Designing a minibinder against a Clostridium baratii DNA-binding protein

The target is a sigma factor-like helix-turn-helix DNA-binding protein from Clostridium baratii.

Target sequence: MDKDLLKKTEELLKNYNILLAEIKYLDDESELKEKKNLKLKLDIAIDSLEKNDRKVMKLRYLSDKKSTWKEISKEVNLSESCCRQTVKNRALKHICNIIYEKSFKFTS

Starting binder sequence: SLFDDVDEDELSPERRAAMEAAYAEAEAVYAVKLAEHGTMEGALKAMLNYFRRKYKDPDLLHLHLMQFVKFANEQIEIARQQ

Predicted starting complex, target first:
Amino acid sequence: MDKDLLKKTEELLKNYNILLAEIKYLDDESELKEKKNLKLKLDIAIDSLEKNDRKVMKLRYLSDKKSTWKEISKEVNLSESCCRQTVKNRALKHICNIIYEKSFKFTS
Amino acid sequence: SLFDDVDEDELSPERRAAMEAAYAEAEAVYAVKLAEHGTMEGALKAMLNYFRRKYKDPDLLHLHLMQFVKFANEQIEIARQQ
């Protein structure tokens, strides 16, 4: 797995709520279509995660107020290090594969 | 690496101050844009375009857009409570 792609994948998740605001307020039709397509790809990738992995990633990256790893660990009943390292890395690899998969054809 | 467990949730005093300053800028810009546009939605739309044009450095842009989103969500919630 390309480390640069994993970093880009995490940045997409960190920017998710900015993406929502852009979709709501931008006027340019071409830029808006591009942003909506990106959101749809991200939503599909996140929804395809296993239940606990999906909950951890939604709490960490997608909520209006980002949860700390300690708060997340209590919510999903896993250790803090398991959430921060094991779950995060597995979920990022999963999302990265879907977003950057050569054969992924969402808007065919 | 032996240091892979760095706590990403700890905010430096400098980072916290930068976040607070960015939020304060969002408040100030909102007042101006609200006076110009007459509605909350018009003001928020103008604010998004303003910050995207003003901040060219990606890290600064991210900082200010995150604080803009926080501010905008709070204004939307206030409006819903009325």
């Amino acid at each position: 797995m390309d480390k640069d792609l994993l970093k880009k994948t995490e940045e997409l998740l960190k920017n998710y709520n900015i993406l929502l605001a852009e979709i709501k307020y931008l006027d340019d039709e071409s830029e808006l279509k591009e942003k909506k397509n990106l959101k749809l790809k991200l939503d599909i990738a996140i929804d395809s995660l296993e239940k606990n992995d999906r909950k951890v990633m939604k709490l960490r990256y997608l909520s209006d107020k980002k949860s700390t790893w300690k708060e997340i660990s209590k919510e999903v009943n896993l250790s803090e290090s398991c959430c921060r390292q094991t779950v995060k890395n597995r979920a990022l690899k999963h999302i990265c594969n879907i977003i950057y998969e050569k054969s992924f054809k969402f808007t065919s | 690496s032996l240091f892979d467990d760095v706590d990403e949730d700890e905010l430096s005093p400098e980072r916290r101050a930068a976040m607070e300053a960015a939020y304060a800028e969002a408040e100030a810009v909102y007042a101006v844009k609200l006076a110009e546009h007459g509605t909350m939605e018009g003001a928020l739309k103008a604010m998004l375009n303003y910050f995207r044009r003003k901040y060219k450095d990606p890290d600064l842009l991210h900082l200010h857009l995150m604080q803009f989103v926080k501010f905008a969500n709070e204004q939307i919630e206030i409006a819903r409570q009325q």

Every structure and binding effect described here is a computed prediction, not a measurement.

1. What consequence does H62->Q, in helix 3 of the starting binder, have for binding? Result: Predicted binding becomes far stronger. H62 rests against target K14 and hydrogen bonds to target N15. Q62 gives up the packing but hydrogen bonds to both E11 and N15 of the target. A flexible amide, able to donate and accept hydrogen bonds, probably suits this polar patch better than the ring does. This design becomes the template, meaning the best so far, on which further replacements are made.

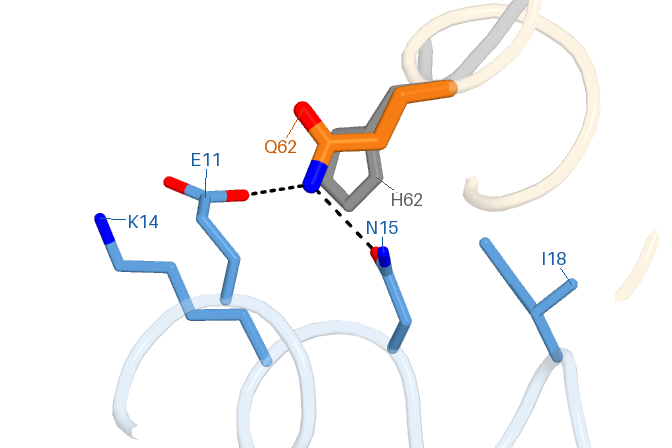
H62->Q, with the old side chain in gray, the new one in orange, and target E11, K14, N15 and I18 in blue. These views use one predicted model apiece and draw its polar contacts as dashes; the text counts only contacts that most of the models share.

2. Do L65->F and N73->H, both in helix 3, reduce the binder's hold on the target? Result: Yes, the predicted hold is greatly reduced. In the template, L65 lies against target I18, while N73 only grazes target D64. The new design cannot be placed reliably, so its contacts are unknown. A rigid phenyl ring may fit poorly beside I18, but the histidine could also be responsible. Neither replacement is kept.

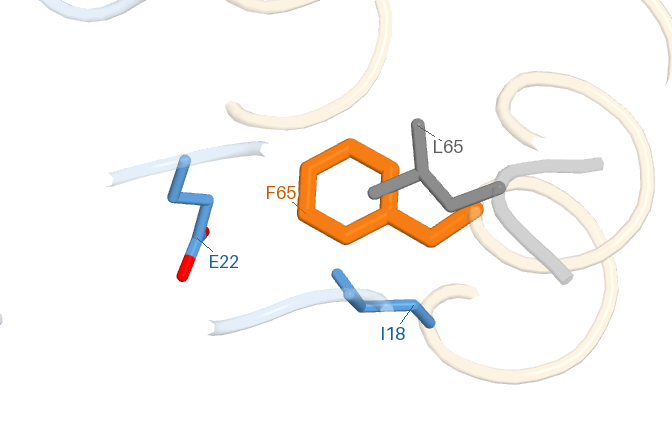
L65->F beside target I18 and E22.

3. Is the design with E27->Q and L44->F worse at binding than the template? Result: No, it is predicted to be better. Position 27, in helix 1, has no lasting target contact with either side chain. Position 44, in helix 2, sits against target Y25 before and after. Phenylalanine plausibly offers the tyrosine ring a broader surface, although the two replacements are not tested separately. Both enter the template.

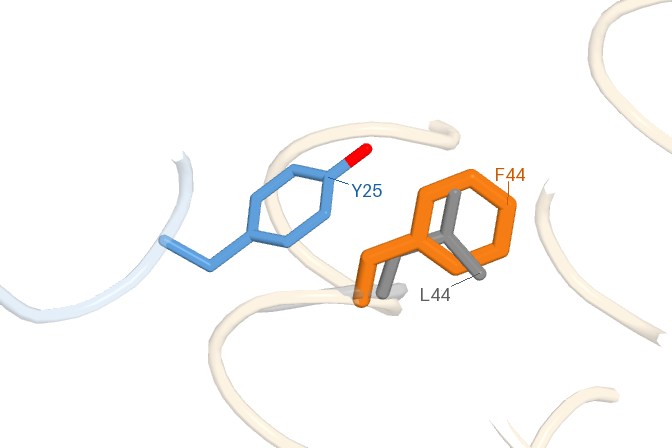
L44->F beside target Y25.

4. Is the E20->D design a stronger binder? Result: No, it is expected to bind about as well. The replacement shortens a helix 1 side chain while preserving its charge. Neither acid engages the target consistently, which probably explains why little changes. The template retains E20.

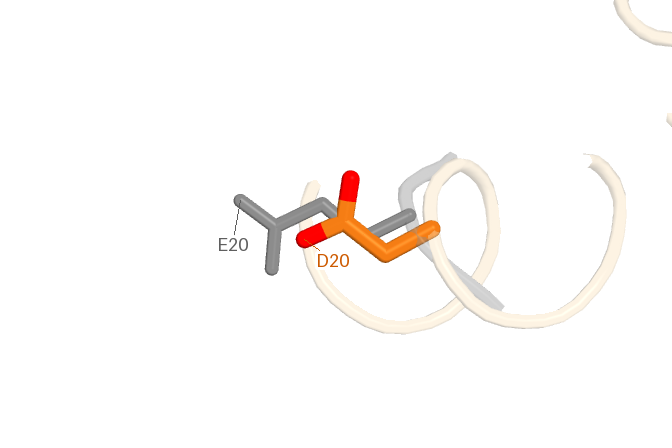
E20->D, with no target residue near enough to draw.

5. What verdict would you give S1->Y with F44->E? Result: Unfavourable; computed binding goes down. Position 1, at the tip of the binder's N-terminal loop, finds no stable partner in either form. E44 still lies against target Y25 and adds a hydrogen bond to it, while binder N73 gains packing and a hydrogen bond with target D64. These gains may not repay the cost of losing an aromatic ring and partly removing a carboxylate from water, though Y1 could contribute too. The template stands.

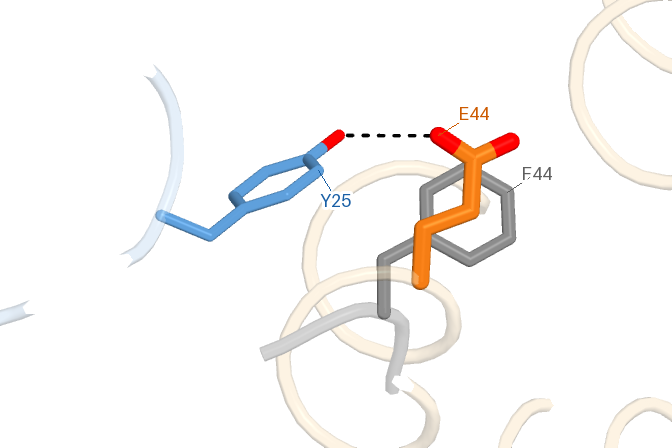
F44->E next to target Y25.

6. What does K45->D, in helix 2, do to binding? Result: Modelled binding becomes far weaker. K45 both leans on target Y25 and forms a salt bridge with target D27. The aspartate design yields no trustworthy arrangement of the complex. A likely reason is that a short acid offers little packing surface and would repel D27. K45 stays.

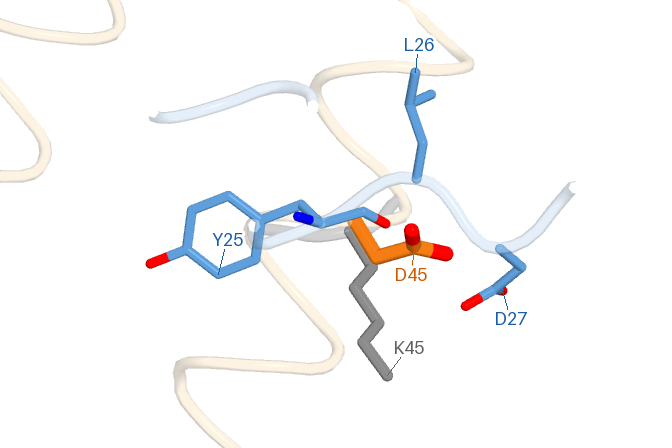
K45->D overlaid on the template's pose, with target Y25, L26 and D27.

7. Do M66->G and I76->Y, both in helix 3, loosen the binder's hold? Result: Yes, the predicted hold is reduced. M66 packs against target I18, which glycine scarcely reaches. Y76 hydrogen bonds to target K24 and Y25, which I76 only brushes, and binder E8 gains a hydrogen bond to target W69. Lost nonpolar packing and glycine's tendency to destabilize helices may outweigh the new bonds, but the pairing leaves that uncertain. Both replacements are dropped.

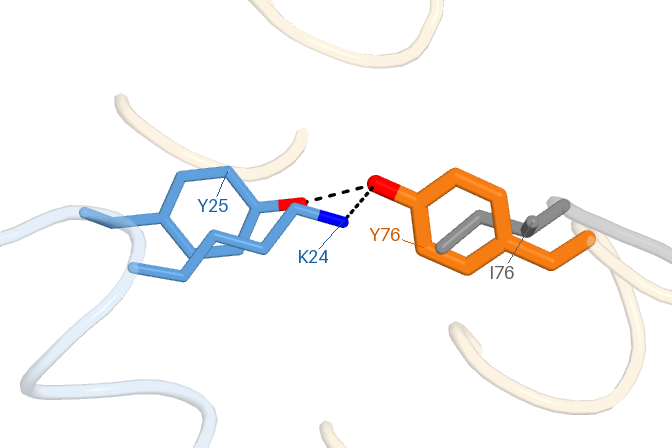
I76->Y beside target K24 and Y25.

8. Does the design with L2->A and E41->D bind worse than the template? Result: No, the two are predicted to be comparable. In the binder's loop, A2 loses the contact that L2 makes with target L6. In helix 2, D41 packs against and hydrogen bonds to target Y25, which E41 hardly meets. Binder E8 also gains a hydrogen bond to target W69. The loss and gains may cancel, or each may matter little. The template is unchanged.

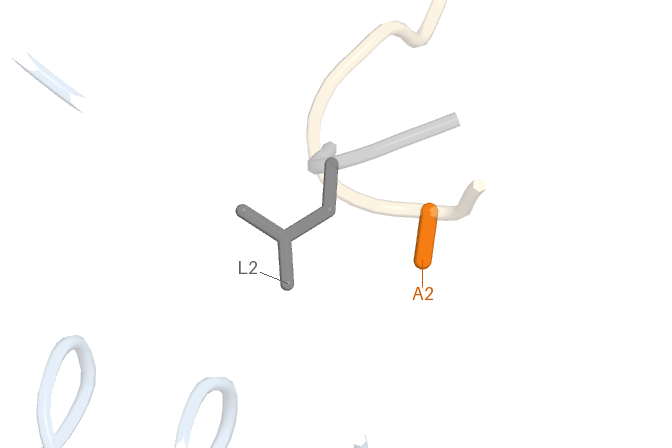
L2->A, with the old binder overlaid on the new pose and no target residue near enough to draw.

9. Does D9->Q, in the N-terminal loop, make a stronger binder? Result: No, it is predicted to make a much weaker one. D9 forms a salt bridge with target R60, rests on target T68 and hydrogen bonds to the backbone of target W69. Q9 keeps none of this. The binder shifts and its D7 takes over those contacts, while its E8 leaves both target R60 and the like-charged target E10. The neutral amide seems a poor substitute for the acid, and D7 apparently does not compensate here. D9 is retained.

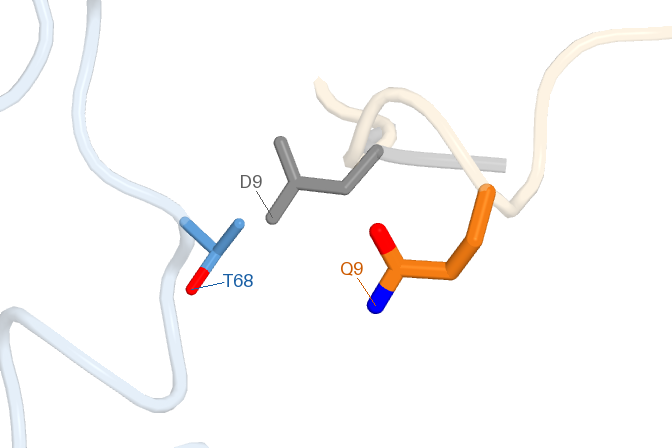
D9->Q near target T68, with the old binder overlaid on the new pose.

10. How would you judge E8->I, in the same loop? Result: Very unfavourable; predicted binding falls sharply. E8 forms salt bridges with target R60 and K88, despite lying near the negative target E10. Isoleucine makes no persistent contact. Pairing with the two basic residues appears to be worth much more than relief from that repulsion. The template keeps E8.

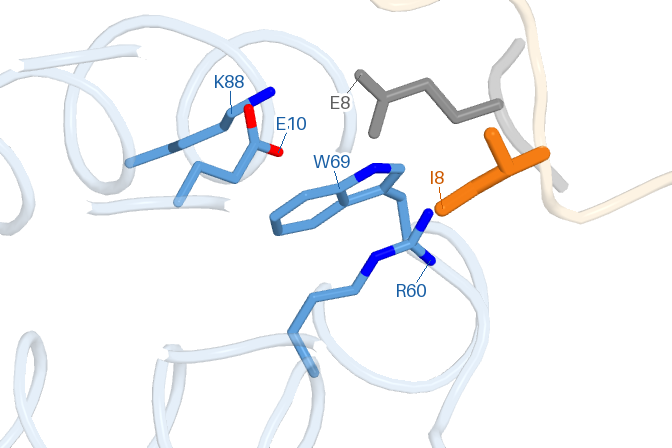
E8->I with target E10, R60, W69 and K88.

11. What consequence do K45->E and M66->I have together? Result: Computed binding becomes far weaker. In the template, K45 contacts target Y25 and D27, and M66 contacts target I18. The new design has no dependable pose to compare. Its outcome echoes K45->D, suggesting that an acid of either length is unwelcome near D27, though the branched isoleucine may add a cost of its own. Neither is carried forward.

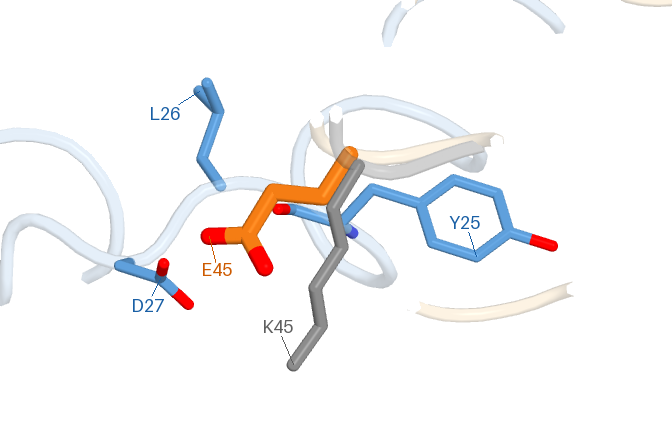
K45->E overlaid on the template's pose, with target Y25, L26 and D27.

12. Do the loop replacements D7->N and E8->V reduce the hold on the target? Result: Yes, the modelled hold is much reduced. Binder D7 lies near target E80, so neutralizing it could ease a repulsion, but valine cannot form E8's salt bridges with target R60 and K88. The new complex is too uncertain for its contacts to be read. The resemblance to E8->I points toward the loss of E8, leaving the effect of N7 unresolved. The template remains as it is.

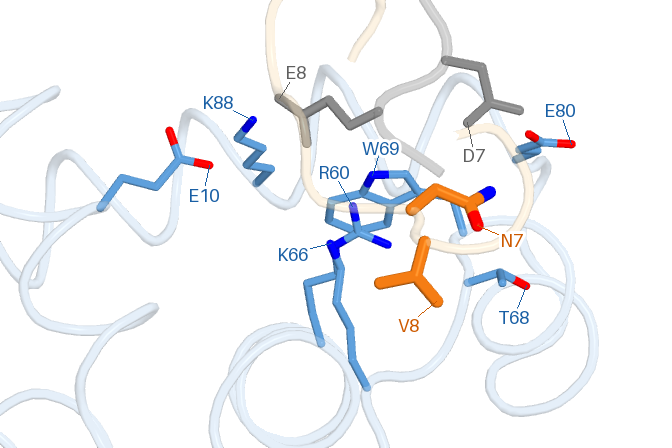
D7->N and E8->V overlaid on the template's pose, with target residues including E10, R60, E80 and K88.

13. Is the L65->Q design worse at binding than the template? Result: Yes, it is predicted to be far worse. Q65 still touches target I18, but brings a polar amide to a hydrocarbon side chain, a likely mismatch. Helix 2 is affected too: binder L48 loses contact with target Y25, and binder R52 loses its salt bridge with target E22. R52 also moves away from the like-charged target K35, and binder E8 gains a hydrogen bond to target W69, evidently without making up the difference. L65 stays.

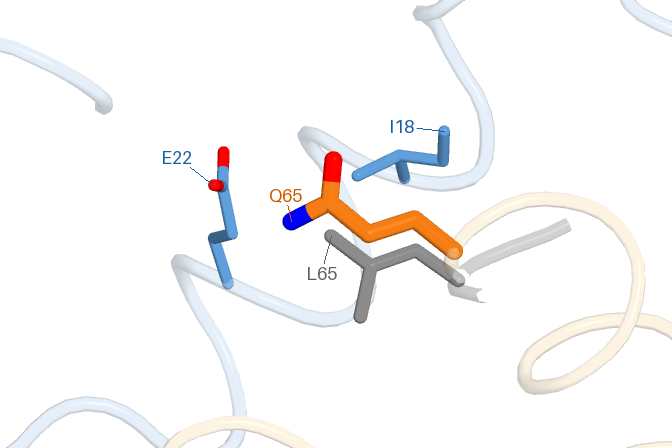
L65->Q beside target I18 and E22.

14. Is the design with D5->E and F44->K a stronger binder? Result: No, it is expected to be a far weaker one. In the loop, D5 skims target R84 and Q85, whereas E5 has no regular partner. K44 still lies against target Y25, and binder E41 gains a salt bridge with target K24 and a hydrogen bond to Y25. The contacts alone do not explain the drop. As with F44->E, a charged side chain may be a poor stand-in for the ring, although E5 cannot be ruled out. Both are discarded.

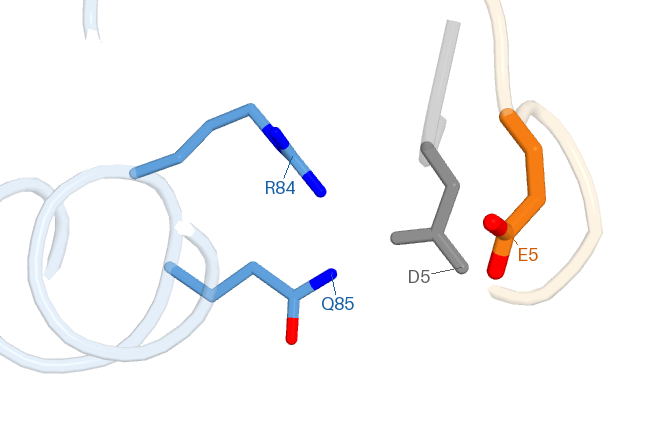
D5->E near target R84 and Q85.

15. What verdict would you give R15->Q with M19->I, both in helix 1? Result: Favourable; predicted binding goes up. Neither position holds a target contact before or after, yet the pose changes. Binder S1 and the backbone of binder F3 now hydrogen bond to target K14. Binder D5 pairs with target R60 in place of binder E8 and D9, and E8 no longer sits near target E10. The effect is presumably indirect, perhaps through how helix 1 positions the loop, and cannot be assigned to either replacement alone. Both join the template.

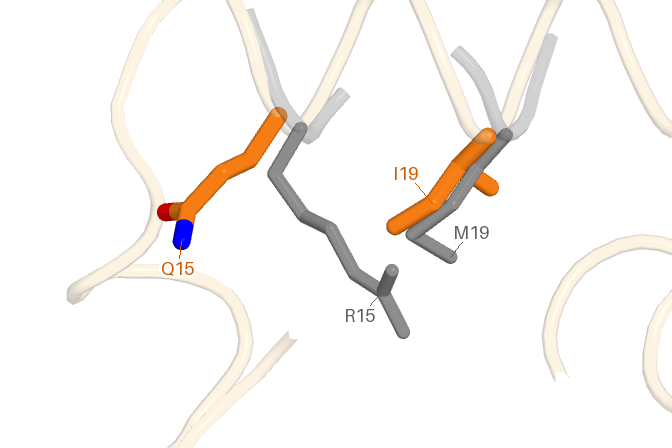
R15->Q and M19->I, with no target residue near enough to draw.

16. What do the binder replacements E10->N and F44->L do to binding? Result: Predicted binding becomes weaker. In the loop, E10 forms a salt bridge with target R84, while N10 makes no lasting contact. L44 still meets target Y25, with a smaller side chain. The pose shifts: binder S1 and F3 release target K14, binder E8 pairs with target K14 and R60, and binder D9 returns to R60. The missing charge, the missing ring or both could account for the decline. Neither replacement is adopted.

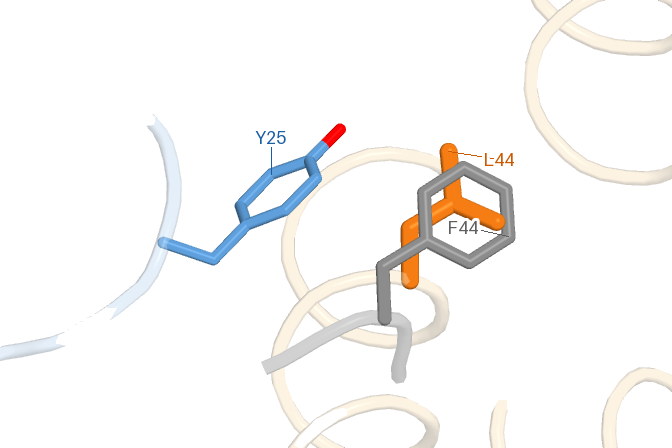
F44->L beside target Y25.

The best design overall is design 15, which carries R15->Q, M19->I, E27->Q, L44->F and H62->Q. It is predicted to bind far better than the starting binder, and its interface is modelled with confidence.

Final binder sequence: SLFDDVDEDELSPEQRAAIEAAYAEAQAVYAVKLAEHGTMEGAFKAMLNYFRRKYKDPDLLQLHLMQFVKFANEQIEIARQQ

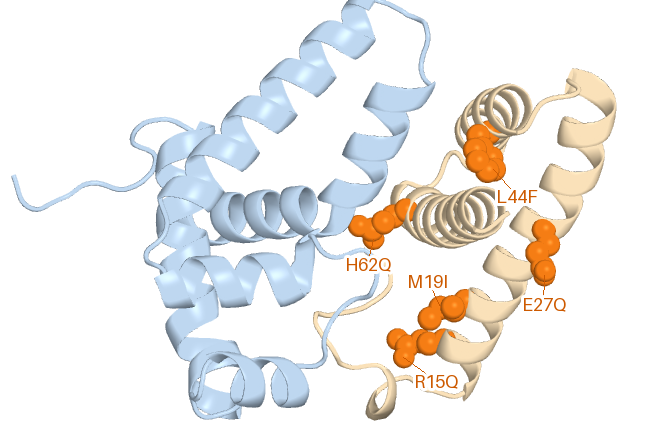
The whole final complex, with the target in pale blue, the binder in pale orange and side chains that differ from the start as orange spheres.

The predictions favour a binder that covers target I18 and Y25 with nonpolar groups and matches the polar residues around them. On binder helix 3, that means L65, M66 and V69 against target I18, with glutamine at 62 reaching target E11 and N15. On helix 2, it means a hydrophobic, probably aromatic, residue at 44 against target Y25, and a long, positive side chain at 45 for target D27. Binder L48 extends the packing over target E22, Y25 and L26, and binder R52 pairs with target E22 and E31.

The predictions also favour an acidic N-terminal loop, although which acids serve depends on the pose. Binder E8 and D9 matter in the earlier templates. In the final design, binder D5 pairs with target R60, K66 and K88, binder D7 with target R60, and binder E10 with target R84.

The changes to avoid are an acid at binder position 45, a polar residue at 65 and removal of the loop's paired acids. Less certainly, since each comes with a second replacement, the predictions disfavour a charge at 44, a bulky ring at 65 and glycine at 66. Added hydrogen bonds do not by themselves signal better predicted binding, particularly when nonpolar packing is given up in the same design.